A lone phenylalanine sits on a helix in the binding site of a PIN domain-containing protein from Sphingomonas. Around it lie leucines and a valine, loops with accessible backbone, and charges of both signs. The binder is an antibody Fv. All structures and binding effects described here are computed, and none comes from experiment.

Target sequence: MNLMLDTNAVLWWFEDNPRLGKARELIKSNTGGVAVSVVSLWECVIKSKTGKLQVAIERLERELADQGFERLSITRQHLARLEALVPMHRDPFDLMIIAQAQVEGYTIVTSDARFGDYPVPVIRCG

Starting design: VH: EVQLVQSGAEVKKPGASVKVSCKASGYTFTEYQMSWVRQAPGQRLEWMGYIQPKSGITKYNEKFTGRVTITRDTSASTAYMELSSLRSEDTAVYYCARALSGISPTDSSPFDYWGQGTLVTVSS VL: DIQMTQSPSSLSASVGDRVTITCRASQDYDSFVNWYQQKPGKAPKLLLYYTDRLASGVPSRFSGSGSGTDYTLTISSLQPEDFATYFCQQGHDTPRTFGGGTKVEIK

Computed backbone of the complex, before any changes:
Amino acid sequence: MNLMLDTNAVLWWFEDNPRLGKARELIKSNTGGVAVSVVSLWECVIKSKTGKLQVAIERLERELADQGFERLSITRQHLARLEALVPMHRDPFDLMIIAQAQVEGYTIVTSDARFGDYPVPVIRCG
Amino acid sequence: EVQLVQSGAEVKKPGASVKVSCKASGYTFTEYQMSWVRQAPGQRLEWMGYIQPKSGITKYNEKFTGRVTITRDTSASTAYMELSSLRSEDTAVYYCARALSGISPTDSSPFDYWGQGTLVTVSS
Amino acid sequence: DIQMTQSPSSLSASVGDRVTITCRASQDYDSFVNWYQQKPGKAPKLLLYYTDRLASGVPSRFSGSGSGTDYTLTISSLQPEDFATYFCQQGHDTPRTFGGGTKVEIK
């Protein structure tokens, strides 16, 4: 199974947060790829600049590499999918994550119920 | 081998200021939030505020509005807390405390390492 | 601000006793509680975090539980070195608020 962790799920993974729940075992035992979008890294930088999160981006990228998680860049194909996506809510970070997961064939690990409004596989945590 | 070593005890008169230092070692100082917490004799622990050492962003407990200033010197791996307009009620042990995770929400992380404490006594 | 009410304020127990300390949050923010141990003249030491996770080097006789507004710290078999004051701390928001403490004395 190819997994994409949303922003909260990747943070909960690295801080050993129990809110990740049963999804932690799925990630640990997963034989497919685990990816994190560059959009989640961008959101972390924004939250760090506003004082909502303590993270250095170079540390987060180092932790991703150490875990073998792929940092997924934005491609033209992702942007084309995003353009065609009908938004059910107003979070641009979420919309790009959904578009990328649809293009790449990822199952999204998220605590946000609103991801279930889109035609993309979701594993709920939180 | 994480260590937080604080400056020594201080005796101050009412109306003065005090500045307490907290030197960190055994970890990358800029990757962890640092809080200041005080404890008056026989009282509960009281959070004063934090600093994010890389950016210098601070947040303060409103109880200390206008009296507390938290700073750092990243080249010295040292955090500072200055409390002004001291009163007898400010007599307490002052601690620096590091957040458990370097990747965490700043409002929820536990404090895994503490300085030894600095007694500040305010008396006339 | 989230207020943390801790009970009892003190207790006496014998070595080997099971000790339970409770902590109540003023509101349910779907959050966690951290626990600290403080011996006289010493800084607090992190004991449990995220309600039930043991900090490094903490013996397994310490355990935590709870959800919503009610949280507990349990010492399954009290040892002489457990004579201390215990504080809870809410893990949700600033200001970072602590309980009033529970002093555990050996009878």

HC and LC mark the binder's heavy and light chains, each numbered sequentially. At the start, HC Ile103 in CDR-H3 rests against that phenylalanine, target Phe14, and against target Val55, Arg59 and Leu60. HC Glu31 forms salt bridges with target Arg59 and Arg62, while the light chain covers the target from Asp16 to Arg19.

Round 1 puts tyrosine in place of HC Gln52 in CDR-H2, and predicted binding is improved. The glutamine's hydrogen bond to the backbone of target Gly51 gives way to one with the backbone of Ala56, and the ring lies against target Gln54. HC Gln33 and HC Tyr50 also engage Gln54 as HC Thr106 leaves it, suggesting that the ring helps seat this loop. The variant becomes the running best.

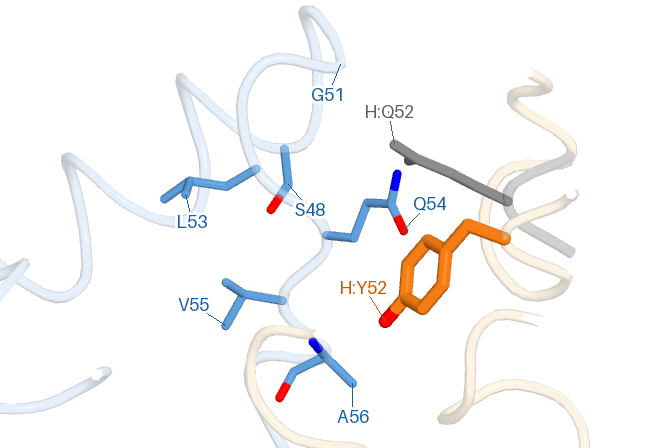
Tyrosine (orange) in place of HC Gln52 (gray), with target residues including Gly51, Gln54 and Ala56 in blue. Throughout, dashed lines are the polar contacts of just the one model drawn; the text follows the consensus of the predictions, so the two can differ.

Round 2 combines phenylalanine in place of HC Tyr52, arginine in place of HC Leu100 and threonine in place of HC Pro105. The set is predicted to boost binding and is kept. Phenylalanine gives up the hydroxyl's hydrogen bond but touches target Val55 as well as Gln54. In CDR-H3, where neither old residue has a steady contact, arginine bonds to the backbone of target Glu15, and threonine meets target Leu11 and hydrogen-bonds to Trp12 and Glu15. Anchoring this helix plausibly helps, though no single substitution can take the credit.

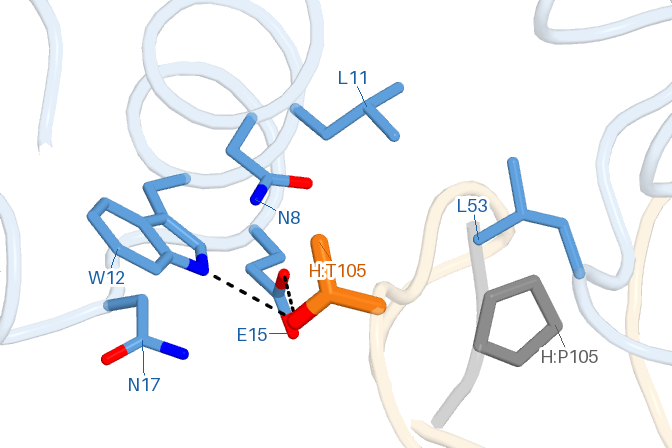
Threonine in place of HC Pro105 near target Leu11, Trp12 and Glu15, with the old binder overlaid on the new pose.

With asparagine in place of HC Ser55, the round 3 design is predicted to bind more tightly and becomes the running best. Serine has no lasting partner at this CDR-H2 position, whereas the amide hydrogen-bonds to the backbone of target Ser48, probably thanks to its longer reach.

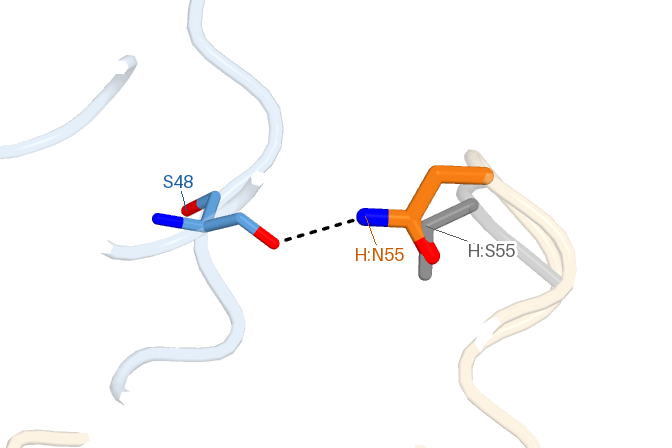
Asparagine in place of HC Ser55, beside target Ser48.

Round 4 tries threonine in place of LC Arg53 in CDR-L2. Predicted binding is essentially unchanged, so arginine stays. The shorter residue loses the salt bridge and backbone hydrogen bond to target Asp16, along with contact with Pro18. HC Arg100 picks up a salt bridge to that aspartate, which may offset the loss.

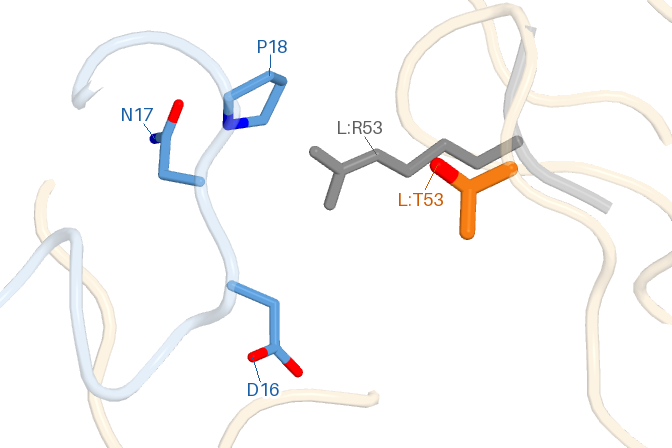
Threonine in place of LC Arg53, with target Asp16, Asn17 and Pro18.

In round 5, valine in place of LC Tyr50, also in CDR-L2, is predicted to diminish binding sharply and is dropped. Tyrosine hydrogen-bonds to target Glu15 and lies across Asn17 and Pro18, but valine reaches only Pro18. LC Asp30 and LC Phe32 also lose hold of target Arg19, so the ring may position the surrounding light chain.

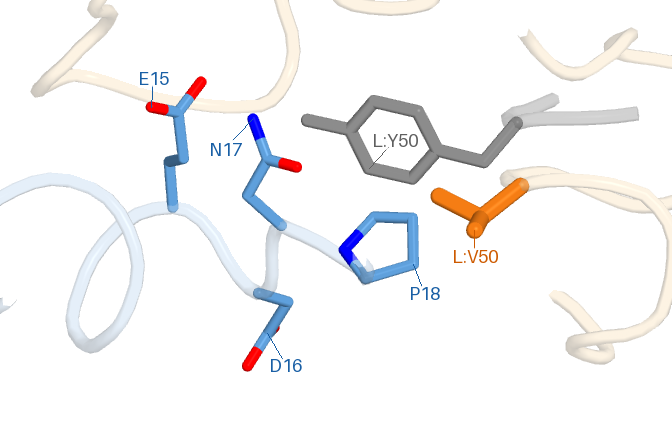
Valine in place of LC Tyr50, facing target Glu15 through Pro18.

Round 6 sets glutamate in place of HC Lys54 in CDR-H2, leaving predicted binding about the same and the running best as it is. The salt bridge to target Glu58 disappears, while contact with target Ala56 survives. Tolerance of a reversed charge suggests that this ion pair contributes little.

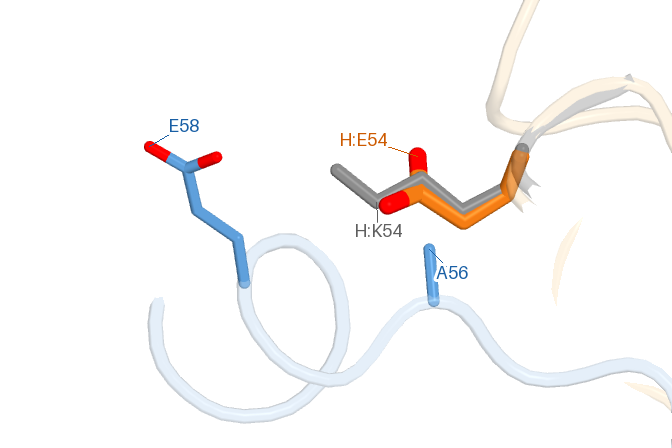
Glutamate in place of HC Lys54, near target Ala56 and Glu58.

Round 7 brings aspartate in place of HC Ile103, glutamine in place of LC Phe32 and isoleucine in place of LC Arg53. Predicted binding is greatly reduced, and all are discarded. In the running best, HC Ile103 nestles against target Leu11, Phe14 and Leu60, LC Phe32 in CDR-L1 covers target Pro18 and Arg19, and LC Arg53 pairs with target Asp16. The variant cannot be placed reliably, so its contacts are unknown. Putting a charge against a hydrophobic patch is a likely cost, but its effect is not isolated.

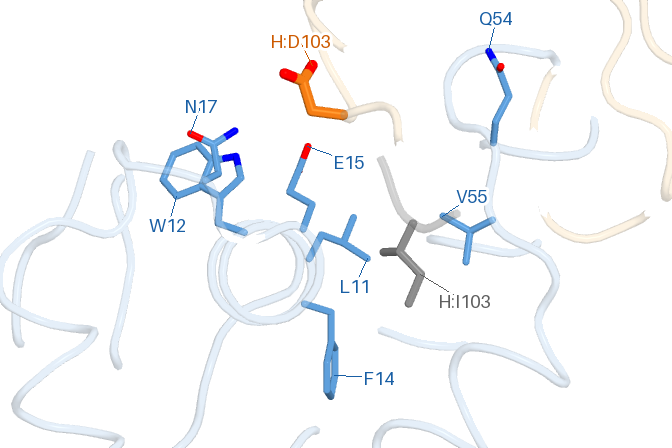
Aspartate in place of HC Ile103, overlaid on the earlier pose near target Leu11, Phe14 and Val55.

Histidine in place of HC Phe52 gives a round 8 design that is predicted to bind far more weakly, and phenylalanine remains. Histidine still touches target Gln54 but misses Val55, and HC Tyr50 and HC Lys54 lose contacts with the same target loop. A smaller, more polar ring seems to fit this surface poorly.

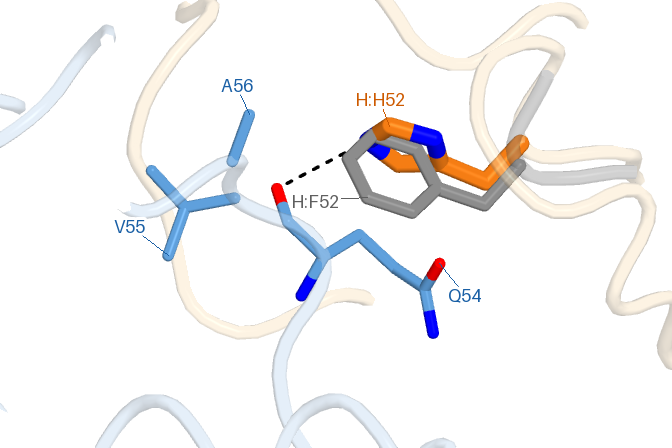
Histidine in place of HC Phe52, alongside target Gln54, Val55 and Ala56.

Round 9 pairs threonine in place of HC Ser108 with alanine in place of HC Asp112. Predicted binding is improved, and both carry forward. Neither CDR-H3 position steadily touches the target before or after. Elsewhere, HC Ser104 gains a backbone-to-backbone hydrogen bond with target Gln54, while HC Tyr50 and HC Thr105 lose some packing. The contacts do not clearly explain the gain, which may come from a change in loop shape.

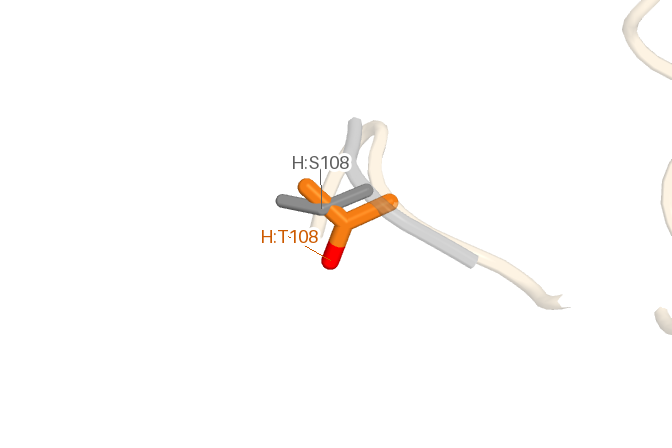
Threonine in place of HC Ser108, with no target residue near enough to show.

In round 10, serine in place of LC Tyr50 is predicted to diminish binding and is set aside. Like valine, it keeps target Pro18 but loses Glu15 and Asn17, and neighboring contacts with target Arg19 suffer. A hydroxyl apparently cannot do the job without the ring's length and breadth.

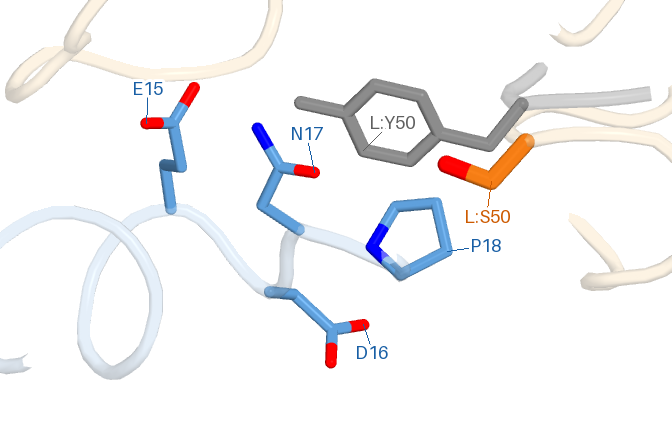
Serine in place of LC Tyr50, opposite target Glu15 through Pro18.

Round 11 alters CDR-H1 with lysine in place of HC Glu31 and asparagine in place of HC Gln33. The variant is predicted to bind much more weakly and is not kept. No dependable model of its complex emerges. Lysine would face target Arg59 and Arg62, the glutamate's partners, with a like charge, and the shorter amide might lose the hydrogen bond to target Gln54. Either or both could be responsible.

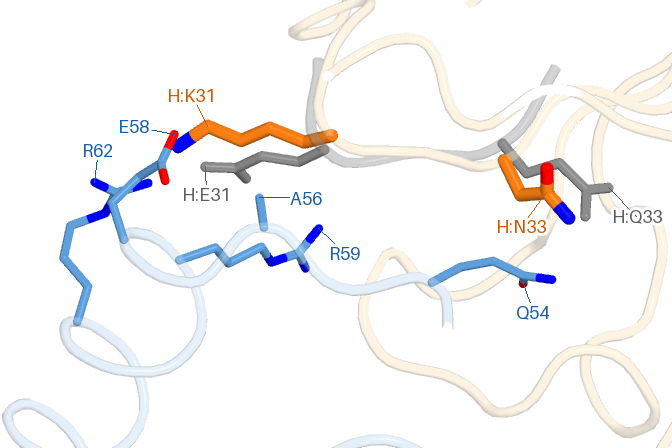
Lysine in place of HC Glu31 and asparagine in place of HC Gln33, with target Gln54, Arg59 and Arg62.

Round 12 puts methionine in place of HC Phe52 and alanine in place of LC Arg53. Predicted binding is strongly reduced, so the running best stands. Methionine keeps target Gln54 but loses Val55, while alanine gives up target Asp16 and Pro18. Since round 4 tolerates losing the arginine, the missing ring is the likelier cause, though the two substitutions are not separated here.

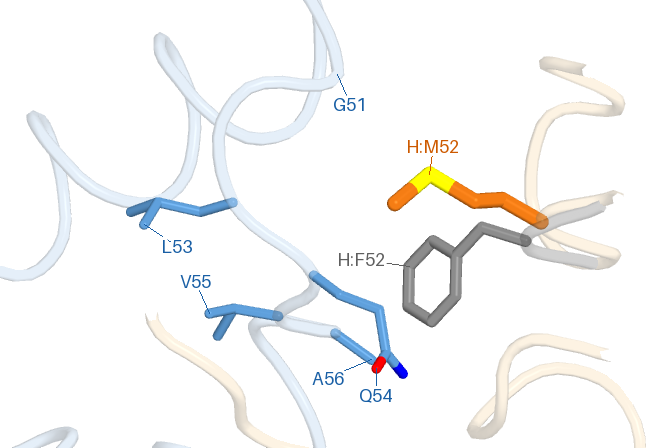
Methionine in place of HC Phe52, near target Gln54, Val55 and Ala56.

Round 13 changes CDR-H3 with tryptophan in place of HC Gly102, threonine in place of HC Ser104 and serine in place of HC Thr105. Together they are predicted to boost binding, giving a new running best. Where glycine only grazes the surface, tryptophan spreads over target Phe14, Val55, Arg59, Leu60 and Glu63, taking over some contacts from HC Ile103. Threonine keeps the backbone bond to target Gln54 and adds packing, while serine retains target Leu11 and Glu15 but releases Trp12. Fuller burial of the hydrophobic patch is a plausible reason, although the tryptophan is not tested alone.

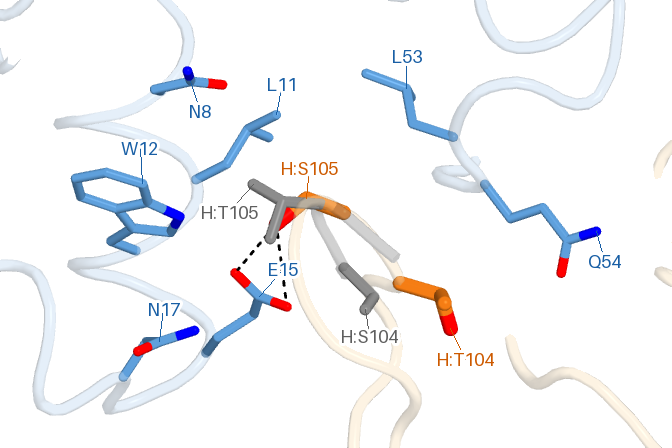
Serine in place of HC Thr105 and threonine in place of HC Ser104, with target Leu11, Trp12, Glu15 and Gln54.

Round 14 has leucine in place of HC Lys54, glycine in place of HC Trp102 and valine in place of HC Thr104. Predicted binding is reduced, and none is retained. Leucine keeps target Ala56 without the Glu58 salt bridge, and glycine merely brushes target Arg59. Valine shifts to target Leu11, Glu15 and Leu53, leaving the backbone bond with Gln54 to HC Ser105. Removing the indole probably matters, but the loop's rearrangement may contribute too.

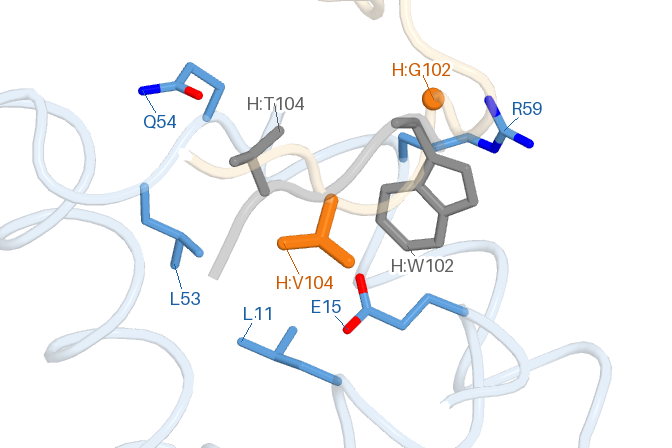
Valine in place of HC Thr104 and glycine in place of HC Trp102 near target Leu11, Gln54 and Arg59, with the old binder overlaid on the new pose.

The best design overall is that of round 13. Its interface is modelled with confidence, and it is predicted to bind far more tightly than the starting design.

Final design: VH: EVQLVQSGAEVKKPGASVKVSCKASGYTFTEYQMSWVRQAPGQRLEWMGYIFPKNGITKYNEKFTGRVTITRDTSASTAYMELSSLRSEDTAVYYCARARSWITSTDTSPFAYWGQGTLVTVSS VL: DIQMTQSPSSLSASVGDRVTITCRASQDYDSFVNWYQQKPGKAPKLLLYYTDRLASGVPSRFSGSGSGTDYTLTISSLQPEDFATYFCQQGHDTPRTFGGGTKVEIK

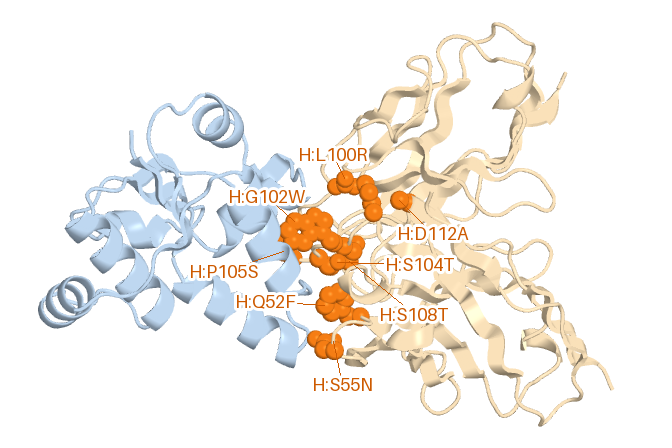
The whole final complex, with the target pale blue, the binder pale orange and side chains that differ from the start as orange spheres.

The predictions favor large hydrophobic side chains, HC Trp102 and HC Ile103, over the patch around target Phe14, and a six-membered aromatic ring at HC 52 against target Gln54 and Val55. Around these they favor hydrogen bonding: small hydroxyl residues at HC 104 and 105 beside target Gln54 and Glu15, HC Asn55 toward target Ser48, and HC Arg100 toward the backbone of target Glu15. They also favor keeping LC Tyr50 across target Asn17 and Pro18 and, on evidence from combined substitutions, HC Glu31, HC Gln33 and LC Phe32. The salt bridges of HC Lys54 and LC Arg53 appear individually dispensable. The choices to avoid are small residues at LC 50, histidine or probably methionine at HC 52 and, less certainly, glycine at HC 102, a negative charge at HC 103 or a positive one at HC 31.